Nanobody replacements against an arylsulfatase

The target is an arylsulfatase from the Terrabacteria group.

Target sequence: MSTIGFLHTAEVHVATFRALVASLAPGWTDRHVVDPSLLADARAGVPVAQRVRARLGELAGVDVVVCTCSTIGPDAERAGALRGDRPMARAAVSVGGRIAVAYAVESTLEPTTGLLRDEDPSADLVLVPCLEAWECFEAGDLERYHSAIAERLREVDAEVIVLAQPSMAPAAELLPGRLVLSSPRAAVLAATKSG

Starting nanobody, numbered sequentially along the chain like the target: QVQLQESGGGLVQAGGSLRLSCTASGRTFIIIYMGWFRQAPGKDREFVAAISGNGKYTDNAGSVKGRFTISRDNAKNTVYLQMNSLKPEDTAVYYCAATTTAAFLLEGEVNYWGQGTQVTVSS

This is the structural model for those sequences.
């Protein structure tokens, strides 16, 4: 029996990743640690590395640990967890064209672009801030959150769109005909495959 | 919408070499990964090798590592599988595969399959 552990910064991700594990990795069990204060403090410029390590320690003993938050991803990876957004970043650069990077939280920008450049230093990035959408997410208005994101991306000139935050993933359904990549599905597949 | 055309299969003696080709065609689709699976009689289809659309990332199954090399020609939208030091155990139908939606080439994430090409390695 294999177990996957997740570190999230939003409660909404528990149900999302539980469903993905059930669908993509039957026979695995899932454990979740949620700490919204990690994102809040990172956005405020407060170092969170030691607290990220501590929360990951609550998942000790599982077979694999994934951090699903883009902002704290670098801290989580340094502490030995998988970054949930790395498989998405690799897929994006694997296309070989212009990448539109959509983000709703400013603190996500540097970790996401650094990740893409880590995968391909020559990546051709266009940045698409969707900062006004974040208020909708915080208010629990997910339909407006996703529609605001999709509106910003509808006309973007890029071969691939990267939705930098896992909360943004459902916006892909509002962009038919576009190649839109997000982290949740790819993260579960990457973490549960053996190679 | 995407069509995969394989070529290069055939009969070869053990220790020999073959090069398979797979060309992707169709209306404008962005391919994230292309590669090869194979299926021997009575066995499950298994992963062989994959290469990313930009050619930068490759992966090989352990059973063929060191003997098979995957590559691509960016200008021709063609992926090659160079198979060296062939063994009777490599006898199988080889299928080209591509994904346009997934971060890596897993059988359940393949969007397009080729028709398959037979490789037979005689002892």
């Amino acid at each position: 029996m294999s177990t996957i552990g997740f570190l999230h910064t939003a409660e909404v991700h528990v149900a999302t990743f539980r469903a993905l594990v059930a669908s993509l990795a039957p026979g695995w069990t899932d454990r979740h640690v949620v700490d919204p204060s990690l994102l809040a403090d990172a956005r405020a410029g407060v170092p969170v590395a030691q607290r990220v390590r501590a929360r990951l320690g609550e998942l000790a003993g599982v077979d694999v640990v994934v951090c699903t938050c883009s902002t704290i991803g670098p801290d989580a990876e340094r502490a030995g967890a998988l970054r949930g957004d790395r498989p998405m970043a690799r897929a994006a650069v694997s296309v070989g064209g212009r990448i539109a990077v959509a983000y709703a939280v400013e603190s996500t920008l540097e970790p996401t672009t650094g990740l893409l450049r880590d995968e391909d230093p020559s990546a051709d990035l266009v940045l698409v801030p969707c900062l006004e959408a974040w208020e909708c997410f915080e208010a629990g208005d997910l339909e407006r959150y996703h529609s605001a994101i999709a509106e910003r991306l509808r006309e973007v000139d890029a071969e691939v769109i990267v939705l930098a935050q896992p909360s943004m993933a459902p916006a892909a359904e509002l962009l038919p005909g576009r190649l839109v990549l997000s982290s949740p599905r790819a993260a579960v597949l990457a973490a549960t495959k053996s190679g | 919408q995407v069509q995969l055309q394989e070529s290069g299969g055939g009969l070869v003696q053990a220790g020999g070499s073959l090069r398979l080709s797979c060309t992707a065609s169709g209306r404008t689709f962005i391919i994230i990964y292309m590669g090869w699976f194979r299926q021997a009689p009575g066995k499950d289809r298994e992963f062989v090798a994959a290469i990313s659309g930009n050619g930068k990332y490759t992966d090989n199954a352990g059973s063929v590592k060191g003997r098979f090399t995957i590559s691509r020609d960016n200008a021709k939208n063609t992926v090659y599988l160079q198979m060296n030091s062939l063994k009777p155990e490599d006898t199988a139908v080889y299928y080209c595969a591509a994904t346009t939606t997934a971060a890596f080439l897993l059988e359940g994430e393949v969007n397009y399959w080729g028709q398959g090409t037979q490789v037979t390695v005689s002892s």

All structures and outcomes here come from a prediction model, and no binding was measured.

1. The mutant is G53->S, in CDR2 of the nanobody, where the glycine makes a backbone-to-backbone hydrogen bond with target S94. It ranks better than the starting design and becomes the parent sequence. The contacts do not explain the gain: the serine only grazes S94, while nanobody I30 loses its packing against target V95 and L179, and nanobody A103 loses target P87.

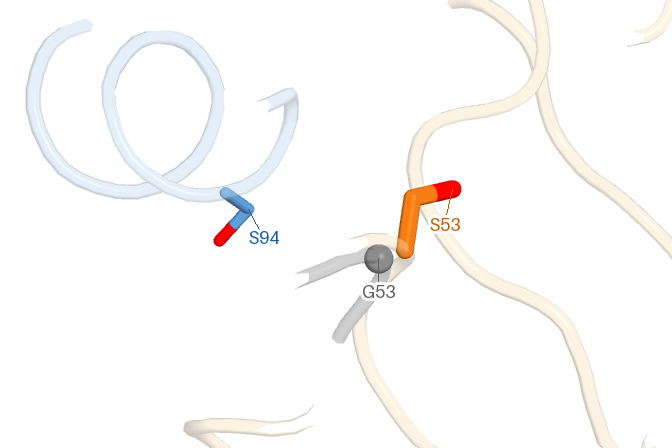
G53->S next to target S94, with the old side chain in gray, the new one in orange and target residues in blue. These views use one predicted model apiece and draw its polar contacts as dashes; some don't hold up in repeat predictions, and the text doesn't count them.

2. Y57->F changes a CDR2 tyrosine that, in this parent, lightly touches target R90. Predicted binding is about the same, and the replacement is not kept. Phenylalanine makes the same faint contact, which suggests that the hydroxyl matters little in this setting.

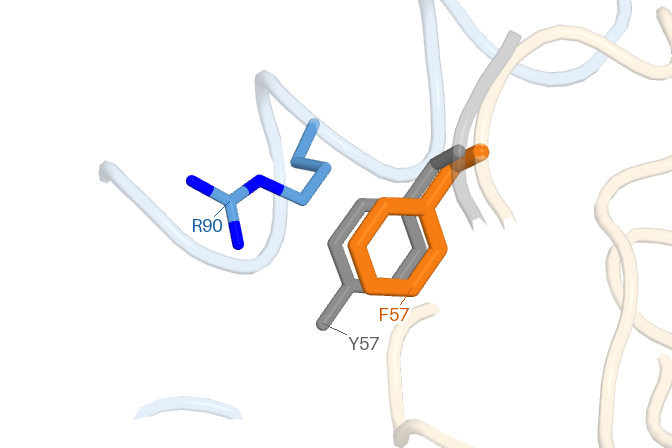
Y57->F with target R90.

3. In CDR1, Y33 lies at the fringe of target R90, A91 and S94, and the mutant is Y33->W. It ranks far worse than the parent sequence. The model cannot place this nanobody on the target with confidence. The larger indole ring may not fit where the tyrosine approaches the helix.

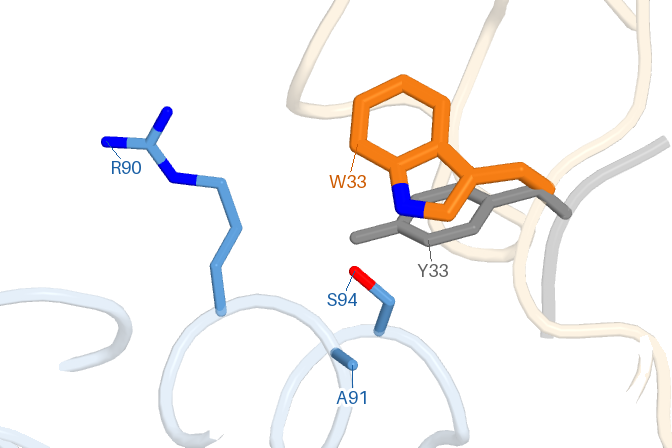
Y33->W with target R90, A91 and S94.

4. S52->D replaces a CDR2 serine that brushes target S94. The change is predicted to weaken binding greatly, and no reliable pose emerges. A larger, charged side chain may be hard to accommodate so close to the target helix.

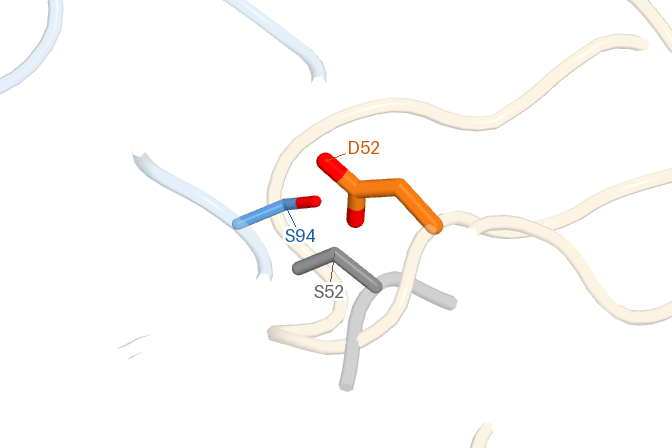
S52->D with target S94.

5. This mutant combines R27->Y in CDR1 with A103->I in CDR3. The arginine has a slight contact with target G177, and the alanine with target A186 and L189. Predicted binding is much weaker, and the placement of the nanobody is uncertain. Losing the flexible, charged arginine or crowding the helices with isoleucine could each be responsible, and the pair does not tell them apart.

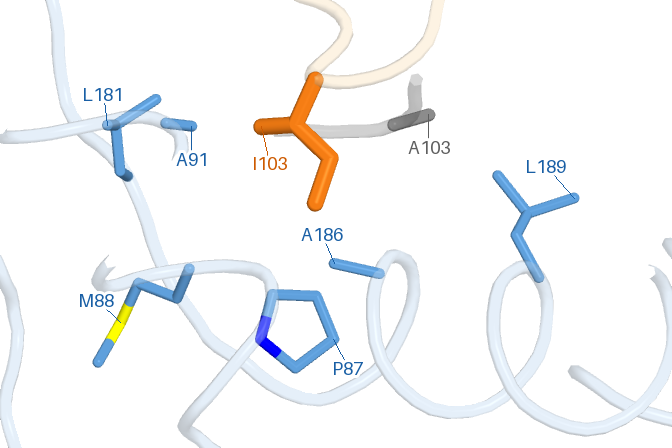
A103->I with target P87, M88, A91, L181, A186 and L189.

6. Y33->E replaces the CDR1 tyrosine that skims target R90, A91 and S94. It is expected to reduce affinity sharply. The glutamate finds no stable contact, even with the positive R90, and the pose shifts. Nanobody Y57 now packs against target V93 and S94, and nanobody A103 against R90, while nanobody L106 comes off target L189. With tryptophan also faring badly, the site seems to suit the particular size and shape of tyrosine.

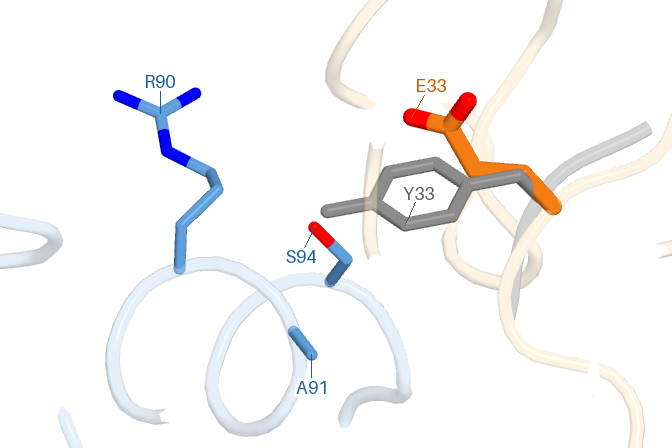
Y33->E with target R90, A91 and S94.

7. A103->D alters only the CDR3 alanine that just reaches target A186 and L189. The mutant ranks far worse and yields no trustworthy complex. The surroundings are largely nonpolar, so a carboxylate would probably give up water without finding a partner. Aspartate is also larger than alanine, and limited room would fit the result with isoleucine as well.

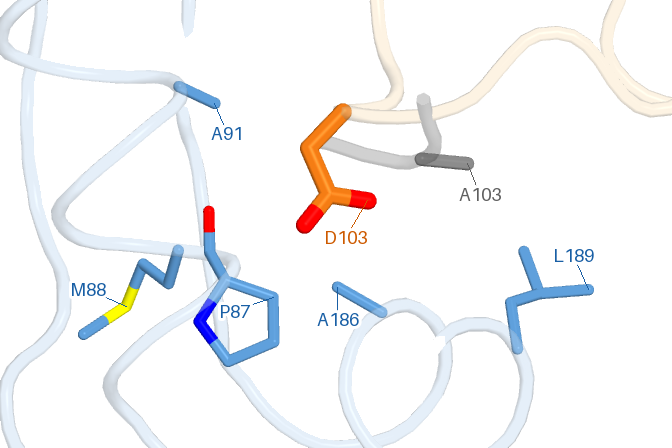
A103->D with target P87, M88, A91, A186 and L189.

8. I30->M in CDR1 comes together with A102->L in CDR3. The isoleucine grazes target L179, and the alanine sits loosely among target P87, M88, A91, L181, S182 and A186. The pair is predicted to strengthen binding, and both replacements enter the parent sequence. M30 packs against target R178 and L179, and L102 against target A186 and L189. Elsewhere, nanobody Y33 settles onto target S94, S53 forms a backbone hydrogen bond with that same serine, and Y57 rests on target V93, although nanobody L106 loses its packing on L189. Longer hydrophobic side chains plausibly fill space that was left open, but neither replacement can be credited alone.

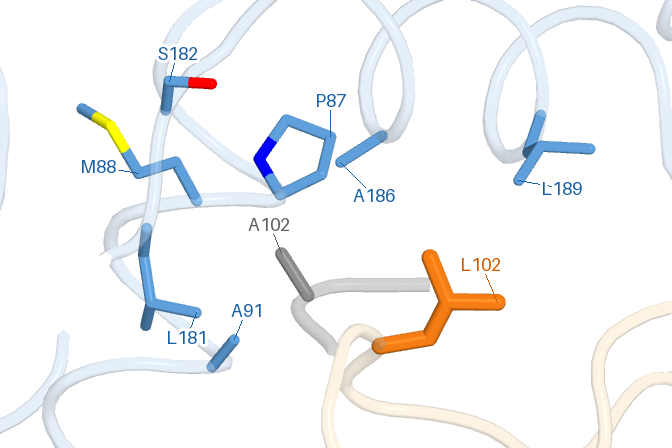
A102->L with target P87, M88, A91, L181, S182, A186 and L189.

9. The replacements are S53->L in CDR2 and L106->V in CDR3. The serine shares a backbone hydrogen bond with target S94, and the original leucine is in marginal contact with target L189. Together they are expected to reduce affinity substantially. L53 packs against target V95 without that hydrogen bond, and V106 lies against target K193. In CDR1, R27 loses its hydrogen bond to the backbone of target G177, and M30 leaves target R178. The new packing may come at the expense of how the loops sit, though this mutant does not separate the two replacements.

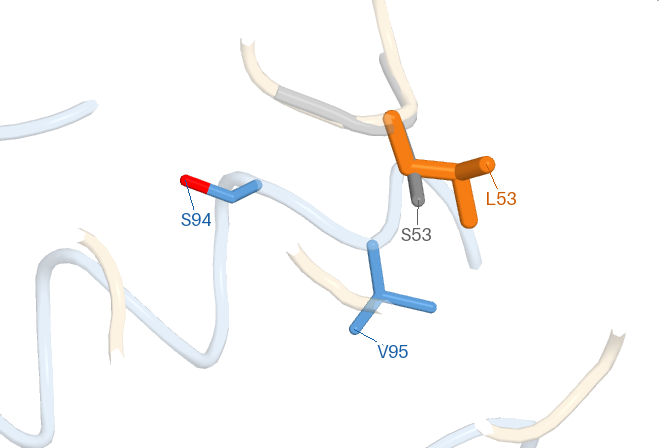
S53->L with target S94 and V95.

10. K56->R in CDR2 is paired with T100->W in CDR3. The lysine forms a salt bridge with target D120, and the threonine is at the edge of target L179 and L181. Predicted binding is far weaker than for the parent sequence. Arginine keeps the salt bridge and adds packing on D120, while tryptophan, for all its size, still only brushes the two leucines. Nanobody L106 regains target L189, and M30 loses target R178. These modest changes do not account for so large a drop, and either replacement could be the cause.

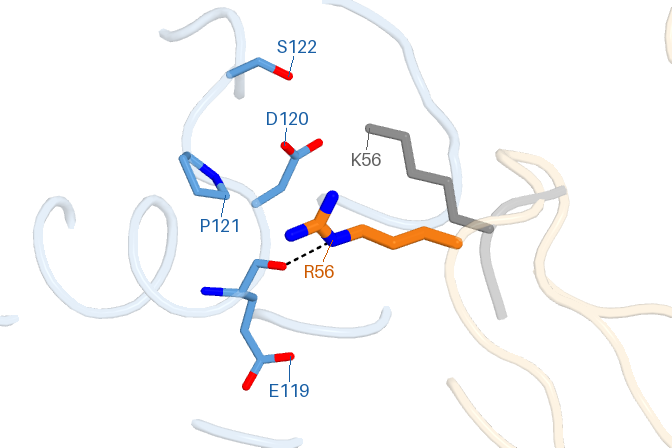
K56->R with target E119, D120, P121 and S122.

11. N54->D changes a CDR2 asparagine that hydrogen bonds to the backbone of target V93, makes a backbone-to-backbone bond with target S94 and packs against that serine. The mutant ranks far worse, with no dependable pose. Aspartate has almost the same shape but lacks the amide NH2. It probably cannot donate the bond to V93 and instead puts a negative charge near backbone carbonyls.

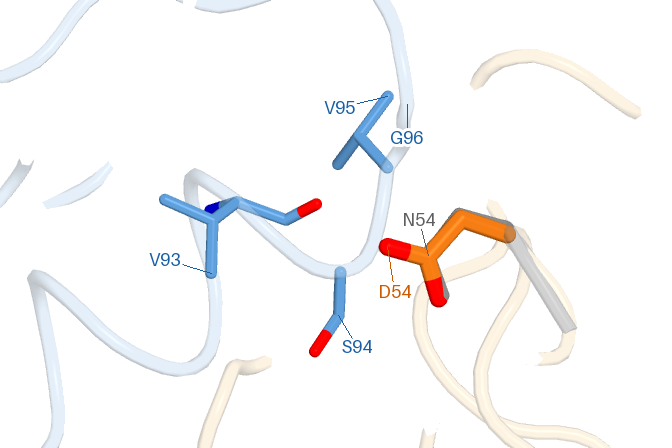
N54->D, laid onto the pose of the parent sequence, with target V93, S94, V95 and G96.

12. Y57->F is made again, now in a parent sequence carrying M30 and L102. Here the tyrosine packs against target R90 and V93 and hydrogen bonds to the backbone of target E119. The replacement is expected to enhance affinity and is carried forward. Phenylalanine gives up the hydrogen bond, keeps R90 and V93, and also packs on target S94. Nanobody K56 gains a hydrogen bond to target S122, while M30 loses target R178 and I32 loses target L181. The ring may settle better without its hydroxyl. The same replacement made little difference in mutant 2, where the ring hardly met the target, so its value appears to depend on the rest of the interface.

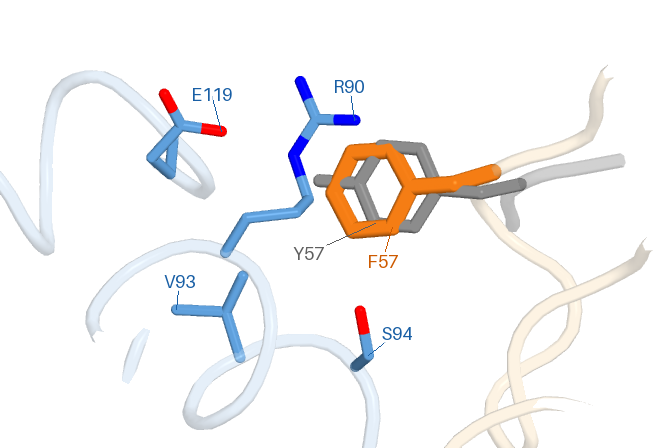
Y57->F with target R90, V93, S94 and E119.

13. S52, which now packs against target S94, is replaced in the mutant S52->Q. Predicted binding is much weaker, and the model settles on no convincing arrangement. Neutral glutamine fares badly just as charged aspartate did, so size is the likelier problem at this CDR2 position.

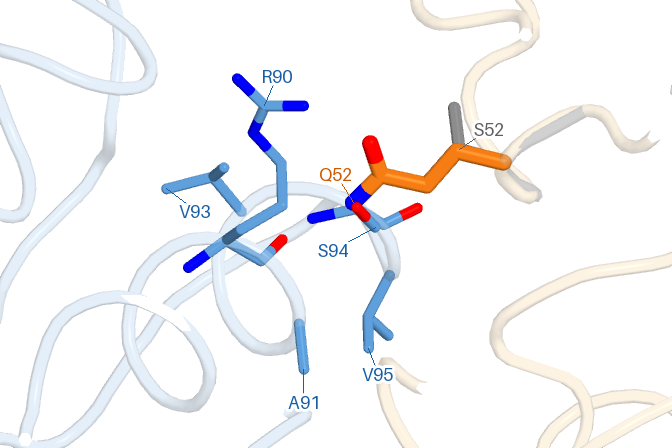
S52->Q, laid onto the pose of the parent sequence, with target R90, A91, V93, S94 and V95.

14. E109->I replaces a CDR3 glutamate that forms a salt bridge with target R185 and packs against target L189. It is predicted to weaken binding by a wide margin. Isoleucine packs on L189 and target K193, but the salt bridge is gone and nanobody F104 loses L189. Nanobody R27 gains a hydrogen bond to the backbone of target P176, and N54 gains packing on target V95 and G96. These additions apparently do not make up for the charge pair and the aromatic contact.

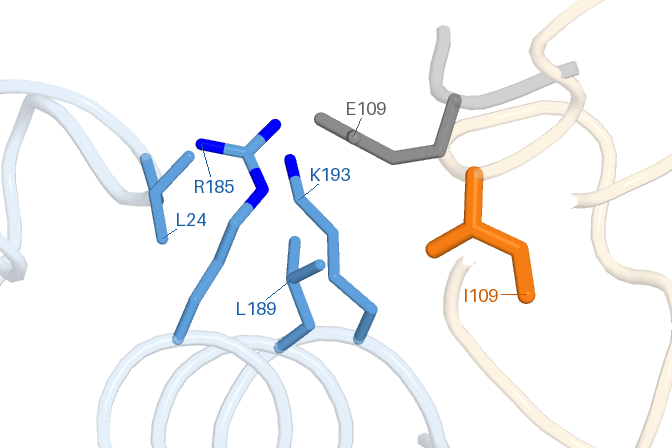
E109->I with target L24, R185, L189 and K193.

15. In F29->N, the CDR1 residue replaced has only a glancing contact with target L179. The mutant ranks better and becomes the parent sequence. Asparagine is no more engaged than phenylalanine was, but nanobody M30 recovers its packing on target R178 and I32 now packs on L179. The benefit is probably indirect, with the smaller polar residue letting the loop seat its hydrophobic neighbors.

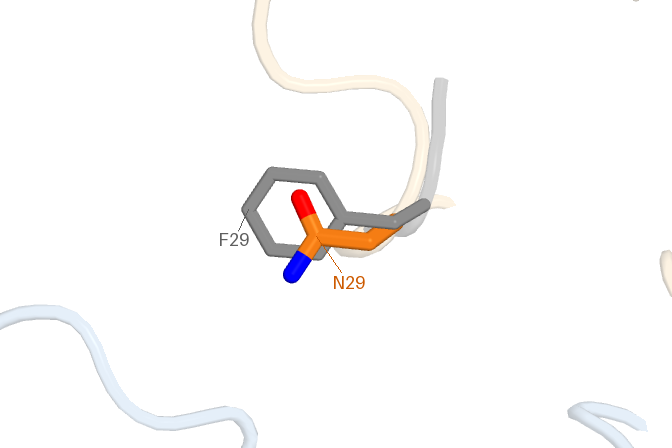
F29->N, with no target residue close enough to be drawn.

16. S53->L is made on its own, at a serine that has a backbone hydrogen bond with target S94 and packs against target V95. A large reduction in affinity is expected, so the serine stays. Leucine keeps both interactions, and the contacts therefore offer no explanation. The result does suggest that this replacement could have been enough to cause the drop in mutant 9, perhaps because a bulky side chain strains the CDR2 turn.

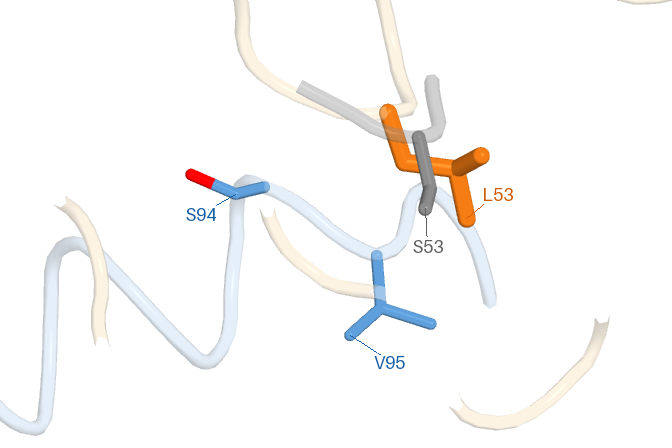
S53->L with target S94 and V95.

The best design overall is mutant 15, which carries F29->N, I30->M, G53->S, Y57->F and A102->L. It ranks far better than the starting nanobody, and its interface is predicted with confidence.

Final sequence: QVQLQESGGGLVQAGGSLRLSCTASGRTNMIIYMGWFRQAPGKDREFVAAISSNGKFTDNAGSVKGRFTISRDNAKNTVYLQMNSLKPEDTAVYYCAATTTLAFLLEGEVNYWGQGTQVTVSS

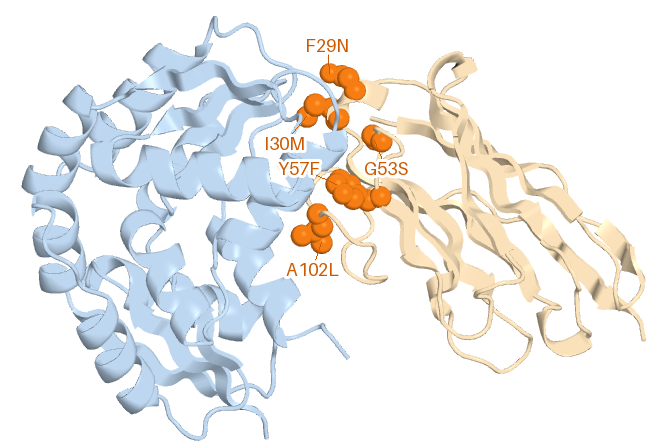
The final complex, with the target in pale blue, the nanobody in pale orange and the side chains that differ from the start as orange spheres.

Against this target, the predictions favor a closely fitted CDR2 along the helix bearing R90, V93 and S94. That means small serines at nanobody positions 52 and 53, a hydrogen-bond-donating asparagine at 54 and an aromatic ring at 57, where phenylalanine is preferred once the ring is packed. Nanobody K56 adds a salt bridge to target D120 and a hydrogen bond to target S122.

In CDR3, the favored design lays hydrophobic L102, F104 and L106 over the target patch around A186, L189 and A190. It keeps a small alanine at 103 and a glutamate at 109 to pair with target R185. In CDR1, it has tyrosine at 33, a small polar residue at 29, and hydrophobic M30 and I32 against target L179, with R27 bonding to the backbone of target G177. M30 and L102 are supported only as a pair.

The predictions disfavor larger side chains at nanobody positions 33, 52 and 53, acidic ones at 33, 52, 54 and 103, and trading the salt bridge at 109 for hydrophobic contact.